# Shaping a minibinder against a HEAT repeat protein

The target is a HEAT repeat domain-containing protein from Gammaproteobacteria, or possibly one domain of it: MDLLRDFSESASFQRDPALARSLCGRALPIRATETATPDIHPAFQAVAARIRAALEAEPVEDGYTHPAEADLAEMTRNGVQAARDWLSGAITEGGWPRSLAAGLLRLLGRQRIFTGAWRLRVIQLALSSPAIELRDAGVQAAESWGDPEAVGVLRAHAEPCGWLADYIERVIKDLTT

The starting binder has 63 residues: MEREPITKEEFLELFRRKPPHVFFFENRRGDFYARFYIPEGFIYHVQSRDGRTRFYIRRRRRR

Folding the sequences together gives this model.
């Protein structure tokens, strides 16, 4: 008898089927004829749409290159400030669905785009979320970026989930040595 | 931080600690992916559609 097979077959796991499959109920496109301010660069909009679609189609898996990673790198070529605003907006409460925002943040942690205060802001936004998955993604990003400046943001957060609190403390130790 | 393969025996030894389950999902390849927290980082159980199982660990950055 295989202990791991018994574990897998016990169905003690809860899958996240809505996110692991596909999300077809996307917001309807805004008709361009109804807006008088088309100052968003078309190439930026195309890259942004590809990133979101790729994240909706496939969860971010540790240890695998995600299709959206190349598009994230390309986005900075279309405007650094626009990219930062779009990324922050997705992560902010009221932005993207939390699992999708968490996936985006896990990918951001793999990139060296944007540094400094913006990274701290993104970690802070993630940690302020009621969704544990997004808080975890924020801690993972802090770990991956390795910026000692993140220690202040991590210490200021009171984490209610025990295992995540332990993870935070260990990342703080890693960053302060 | 890339995950690295570990043996089934190594995974089971860590799994006896009853690590908290972080999340799981089915990926595009049809694998069942599960991630668990341990103080050293994370361990992973990945079972393919044909039933084969692979095991990994991702350690936190050290110092």
């Amino acid at each position: 008898m295989d202990l791991l097979r018994d574990f897998s077959e016990s169905a003690s796991f809860q899958r996240d089927p809505a996110l692991a499959r596909s999300l077809c109920g996307r917001a309807l496109p805004i008709r361009a004829t109804e807006t008088a301010t088309p100052d968003i660069h078309p190439a930026f909009q195309a890259v942004a749409a590809r990133i979101r679609a790729a994240l909706e189609a496939e969860p971010v898996e540790d240890g695998y290159t995600h299709p959206a990673e190349a598009d994230l790198a390309e986005m900075t070529r279309n405007g650094v400030q626009a990219a930062r605003d779009w990324l922050s907006g997705a992560i902010t409460e009221g932005g993207w669905p939390r699992s999708l925002a968490a996936g985006l943040l896990r990918l951001l942690g793999r990139q060296r785009i944007f540094t400094g205060a913006w990274r701290l802001r993104v970690i802070q936004l993630a940690l302020s979320s009621p969704a544990i998955e997004l808080r975890d993604a924020g801690v993972q990003a802090a770990e991956s970026w390795g910026d000692p400046e993140a220690v202040g943001v991590l210490r200021a957060h009171a984490e209610p989930c025990g295992w995540l609190a332990d993870y935070i403390e260990r990342v703080i130790k890693d960053l302060t040595t | 931080m890339e995950r690295e393969p570990i043996t089934k025996e190594e995974f089971l030894e860590l799994f006896r600690r009853k690590p908290p389950h972080v999340f799981f999902f089915e990926n595009r390849r049809g694998d069942f992916y599960a991630r668990f927290y341990i103080p050293e980082g994370f361990i992973y159980h990945v079972q393919s559609r044909d039933g084969r199982t692979r095991f990994y660990i991702r350690r936190r950055r050290r110092r």

The site spans several target helices and a loop. It offers a hydrophobic patch around L3, L4, F7 and F13, an acidic stretch from E58 to D62 with D136 and E143 nearby, and an aromatic pair, W163 and Y167, beside R170. The binder meets it with a helix, four strands and their loops.

All structures and binding effects here come from computation, not experiment. Each round changes the parent, meaning the best binder so far, and is judged against it.

## The first two strands and their neighbours

Round 1 makes R35Y, which is predicted to be severely damaging. In the parent, this second-strand arginine forms salt bridges with target D62 and D136, despite the like charge of target R106 nearby. The variant has no reliable pose, which suggests that a neutral ring cannot replace a positive charge between these acids.

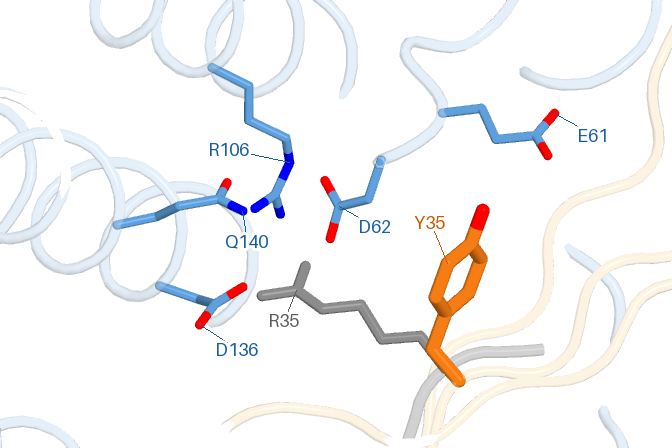
R35Y is laid onto the parent's pose near target D62, R106 and D136, with the old side chain gray, the new one orange and target residues blue. Only one of the repeated predictions is pictured each time, with dashes for its possible hydrogen bonds; a bond that most other predictions lack is treated as absent in the text.

Round 2 combines E26I+R28D+R29K and comes out far behind in the prediction. Binder R28 lies against target E58, while R29 pairs with target E61 and touches Y64. Afterwards the binder shifts, D28 only grazes target E56 and A57, K29 holds no lasting contact, and I26 remains peripheral. Placing an acid beside an acidic loop is a plausible cost, though the three effects cannot be separated.

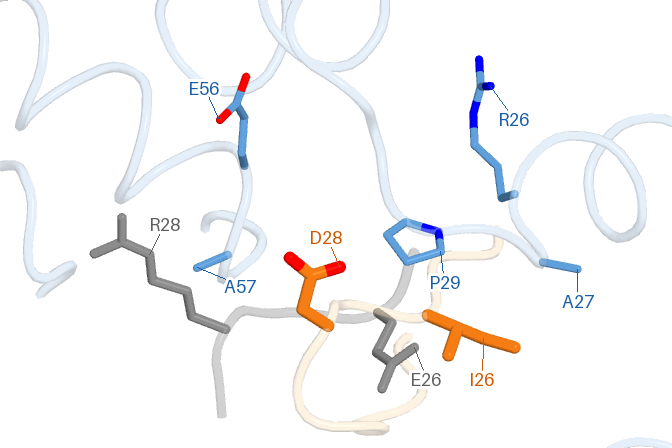
E26I and R28D are shown with the old binder laid onto the new pose, near target R26, A27, E56 and A57.

Round 3 tries A34W, and the change is predicted to be tolerated. The second-strand alanine has no stable contact, whereas tryptophan reaches target F7 and Q14. There appears to be room for a large ring, but filling it brings no net gain, and the parent stays.

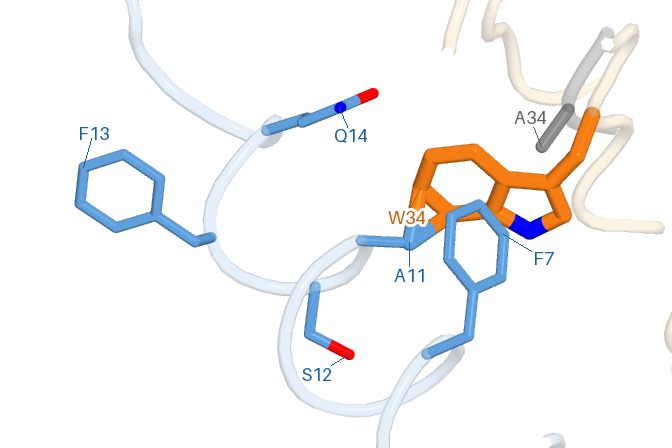
A34W is shown beside target F7, F13 and Q14.

With R28N+F36R+H45R in round 4, the modelled interface deteriorates sharply. Binder N28 still touches target E58, but R36 gives up the phenylalanine's contact with target F7. On the third strand, position 45 moves from target L4 to F7 as the pose shifts. Two new charges at a hydrophobic patch are a likely burden, although neither is tested alone.

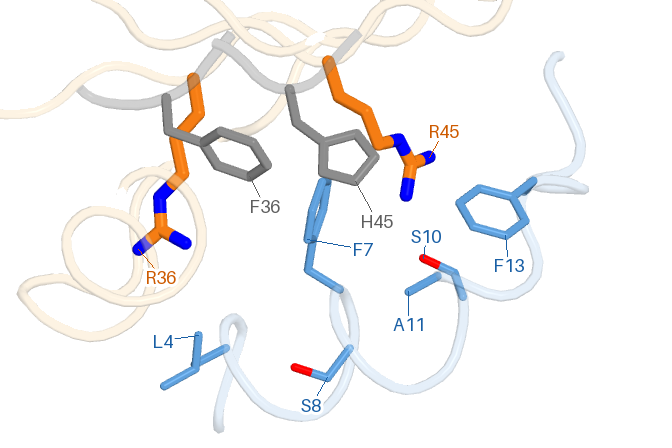
H45R and F36R are shown near target L4, F7 and F13.

## The surface around target Y167

Round 5 introduces M1S+F55L+R60K, and the variant is predicted to bind much worse. Serine loses the N-terminal methionine's packing against target E143, while position 55 has no steady contact in either form. In the C-terminal loop, binder R60 rests on target Y167 and R170 and pairs with D174. Lysine keeps only the contact with R170, like charge included. The pose moves, and any of these changes may contribute.

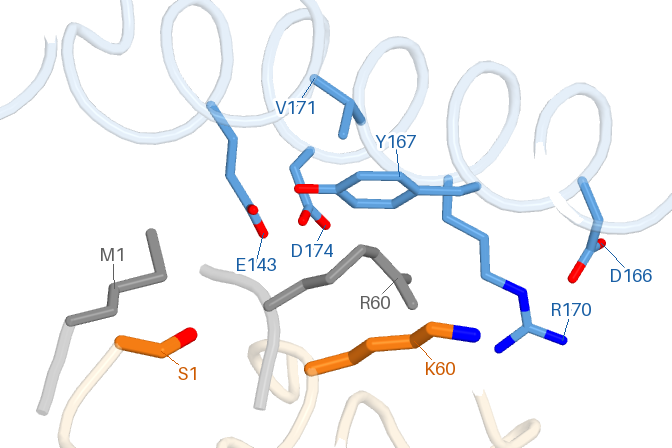
R60K and M1S are shown with target E143, Y167, R170 and D174.

Round 6 makes Y37N, for which the predicted damage is large. This second-strand tyrosine packs against target W163, D166 and Y167, and hydrogen bonds to D166 and the backbone of Y167. With asparagine, the complex cannot be modelled with confidence. A small amide can form hydrogen bonds, but probably lacks the reach and broad surface needed here.

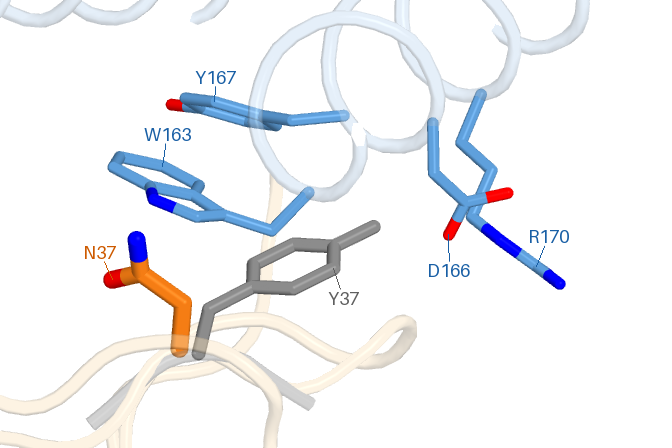
Y37N is laid onto the parent's pose beside target W163, D166 and Y167.

Round 7 tries R60F, which is predicted to be advantageous. Phenylalanine keeps the packing against target Y167 and R170, giving up the salt bridge to D174 but also the like-charge encounter with R170. A neutral ring plausibly suits this surface better than arginine or lysine.

The pose also shifts. Binder M1 gains a backbone hydrogen bond with target G63, F15 reaches target L4, and F23 reaches target P59. Binder R35 now pairs with target E61 and D136, and Y37 loses its hydrogen bond to target D166. This variant becomes the parent.

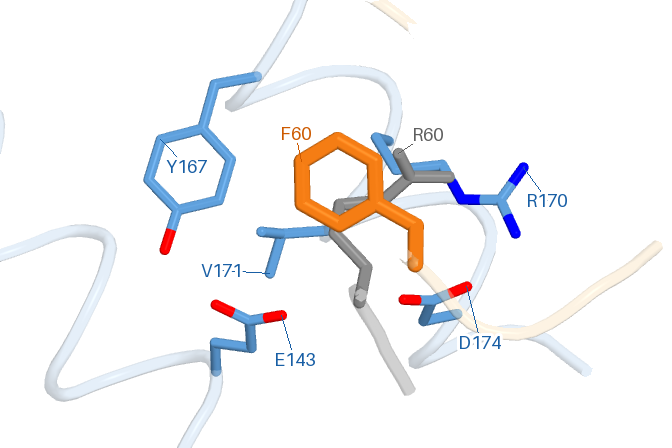
R60F is shown against target Y167, R170 and D174.

## The first strand and the surrounding surface

Round 8 tests E26I alone, and it comes out behind in the prediction. The first-strand glutamate has no persistent contact, and isoleucine merely brushes target C24. The binder moves and loses its newly gained contacts with target G63, L4 and P59. Local contacts do not explain the movement.

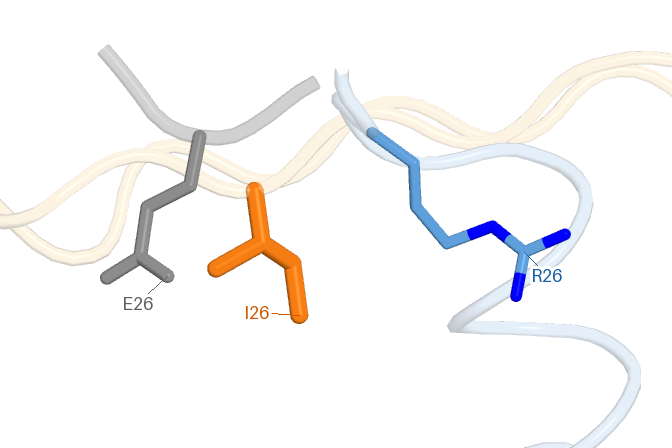
E26I is shown near target R26.

Round 9 makes F24L+N27S+A34L and leaves predicted binding about level. Binder position 24 trades target F13 for L23, and L34 gains contact with target F7. Serine at 27 loses the hydrogen bond to target E58, and binder R29 loses its salt bridge to the same acid. Hydrophobic gains may offset polar losses. The parent is retained.

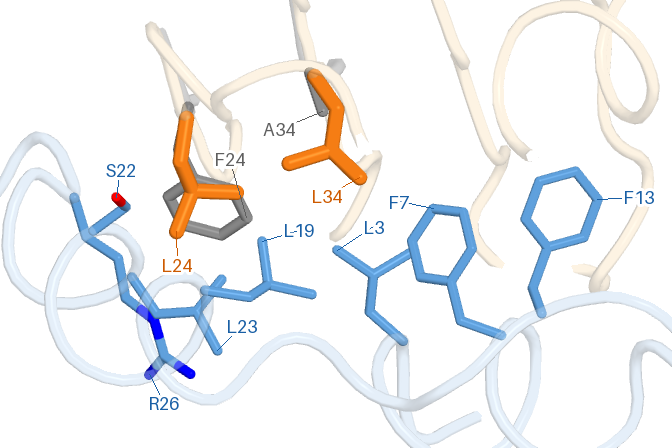
F24L and A34L are shown near target F7, F13 and L23.

In round 10, R3F+H21E+R35L is predicted to be highly damaging. In the parent, binder R3 lies along target D62 and G63 and hydrogen bonds to the D62 backbone, H21 touches target L23, and R35 bridges two acids. No dependable pose remains. Removing two positive charges and adding a negative one probably suits this acidic site poorly. The result agrees with round 1 without isolating position 35.

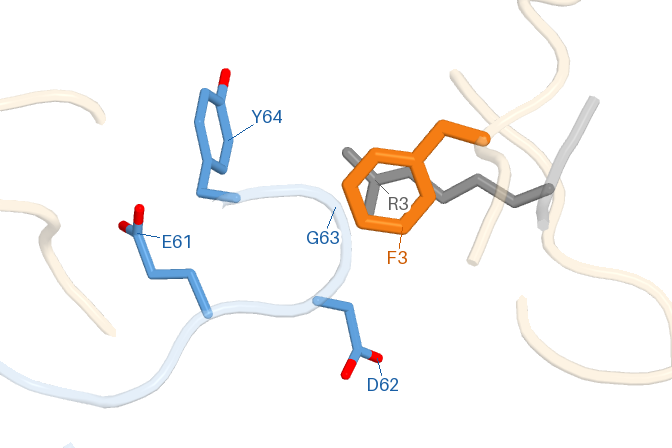
R3F is shown with target E61, D62, G63 and Y64.

Round 11 makes P39K, and the modelled interface deteriorates. Neither residue at this loop position holds a steady target contact, yet the pose shifts and the contacts with target G63, L4 and P59 made by binder M1, F15 and F23 disappear. Proline restricts the backbone, so it may help by shaping the loop.

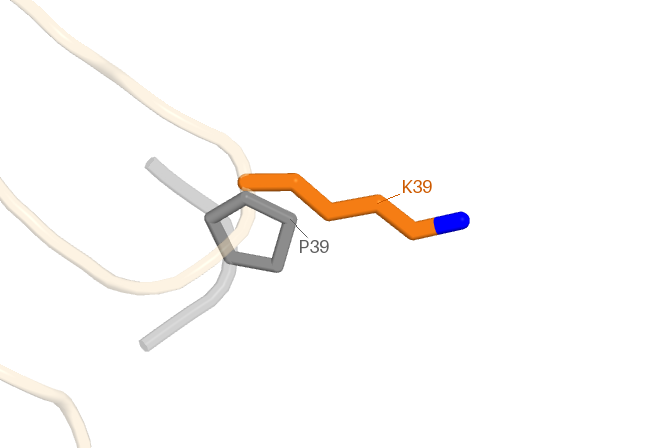
P39K is shown with no target residue close enough to draw.

Round 12 brings F15Y+R35L+Y44A, a combination predicted to bind far worse. On the binder's helix, position 15 keeps target F7 but exchanges L4 for F13. Leucine at 35 loses both salt bridges, and alanine at 44 loses the tyrosine's packing and hydrogen bond with target D62. Stripping away two partners of the acidic loop is the likeliest explanation, though the pose also changes.

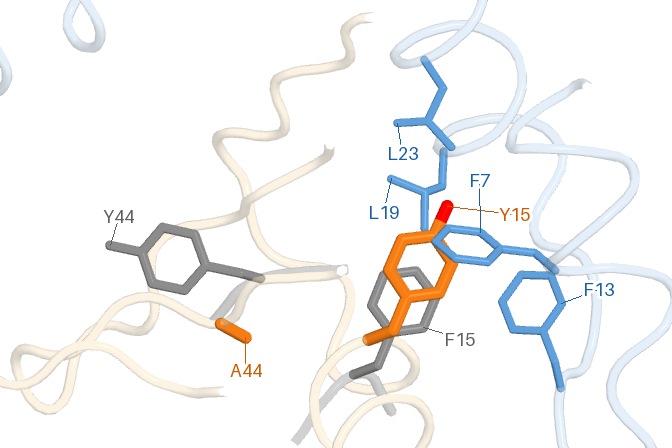
F15Y and Y44A are shown with the old binder laid onto the new pose, near target F7, F13 and L23.

Round 13 adds a hydroxyl with F23Y, and the variant falls behind in the prediction. The first-strand phenylalanine packs against target P59, E61 and R106, while tyrosine retains only R106 in a shifted pose. The hydroxyl may be hard to accommodate where the plain ring fits.

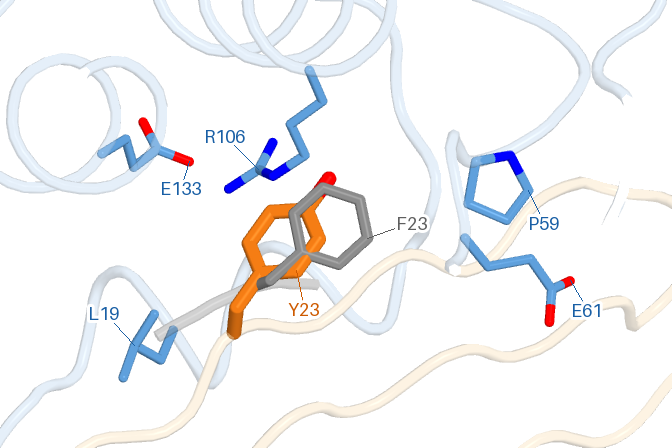
F23Y is shown among target P59, E61 and R106.

Round 14 combines R3I+F15I+F24D, which is predicted to be damaging. Binder I3 still lies along the target loop but loses the hydrogen bond to the D62 backbone, and I15 keeps target F7 but not L4. Binder D24 leaves target F13 for a salt bridge with R106, which also puts it near the like charge of D136. That new bridge apparently does not repay the combined losses.

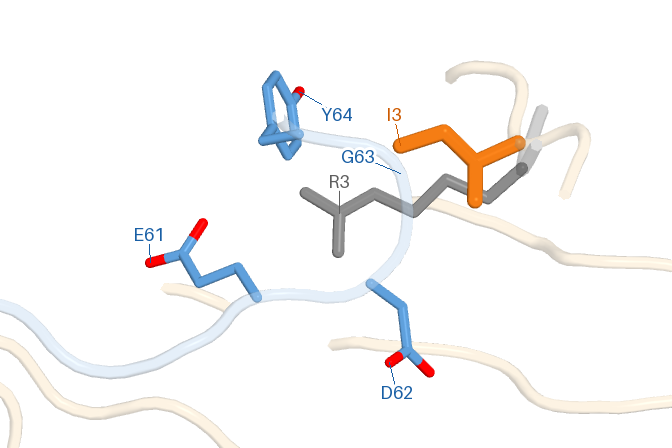
R3I is shown beside target D62, G63 and Y64.

Round 15 makes E26I+F32I+A34L, and the modelled interface improves. None of the three new side chains holds a steady target contact, and the old ones offer only a glancing touch between binder F32 and target A11. The gains appear elsewhere as the pose adjusts: binder F24 packs against target C24, N27 packs against target E58, and R28 forms a backbone hydrogen bond with target A57.

The changes may act by reshaping the binder's first two strands. Since E26I alone is predicted to be damaging, context evidently matters, and no single change can take the credit. All three pass into the new parent.

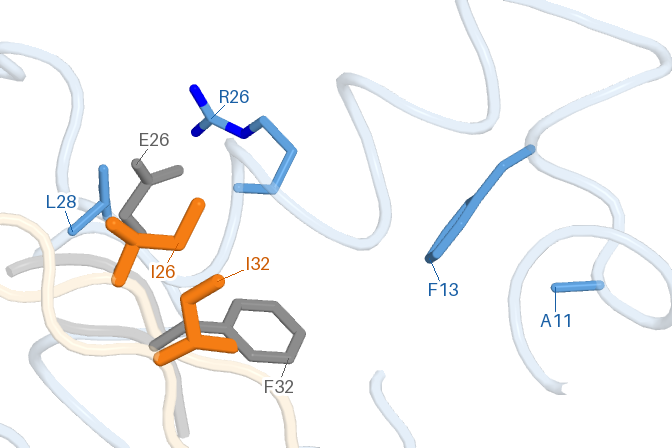
F32I and E26I are shown near target A11, F13, R26 and L28.

## The fourth strand and the tail

Round 16 tries R63Y, with essentially no change in predicted binding. The terminal arginine has no lasting contact, whereas tyrosine packs against target K173, D174 and T177 and hydrogen bonds to D174. Meanwhile binder F24 loses target C24. Extra contacts on a presumably mobile tail may be worth little, and the parent stays.

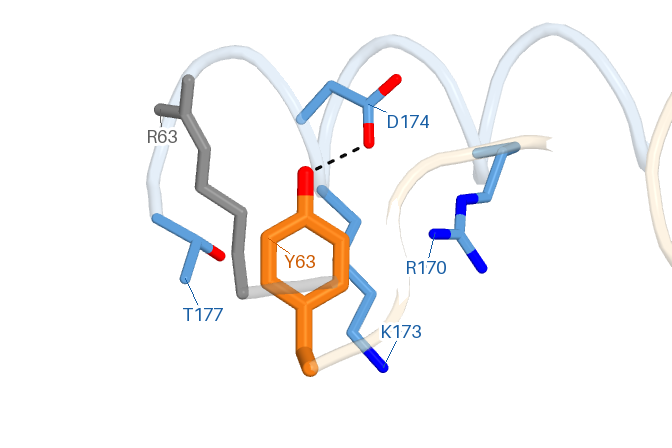
R63Y is shown against target K173, D174 and T177.

In round 17, R58Y is predicted to bind much worse. This fourth-strand arginine forms salt bridges with target D62 and E143. Tyrosine touches and hydrogen bonds to E143 only, and the shifted binder loses F23's packing against target P59 and E61. As at position 35, a neutral ring seems a poor substitute for a charge shared between two acids.

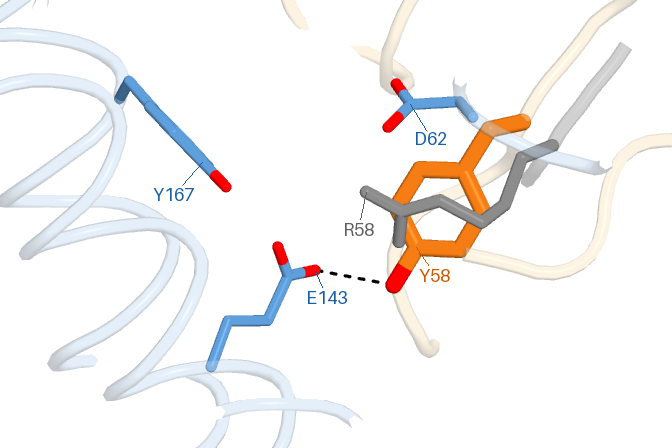
R58Y is shown with target D62, E143 and Y167.

## What the target asks of a binder

The best design is the variant from round 15, which carries E26I+F32I+A34L+R60F. It has a confidently modelled interface and is predicted to bind better than the start.

Its sequence is: MEREPITKEEFLELFRRKPPHVFFFINRRGDIYLRFYIPEGFIYHVQSRDGRTRFYIRRFRRR

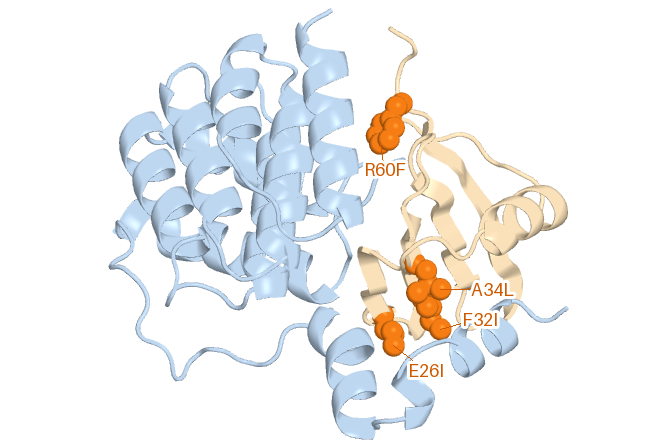
The final complex is shown with the target pale blue, the binder pale orange and the side chains that differ from the start as orange spheres.

The predictions favor arginine at binder positions 35 and 58, where the first pairs with target E61 and D136 and the second with target D62 and E143. They favor aromatic rings at three other binder positions: Y37 against target W163 and Y167, F60 against target Y167 and R170, and F23 against target P59, E61 and R106. Binder P39 is also preferred over lysine, perhaps for loop shape.

The evidence from combined changes is less direct. It supports hydrophobic residues at binder positions 15, 24 and 36, facing target F7, L23 and C24, and hydrogen-bonding partners for target D62 at positions 3 and 44. Binder I26, I32 and L34 are favored as a set.

The predictions argue against neutralizing the bridging arginines, shrinking the ring at 37 or adding a hydroxyl at 23, and more tentatively against placing charges on the hydrophobic patch. Added contact alone, as with binder W34 or Y63, brings no predicted gain.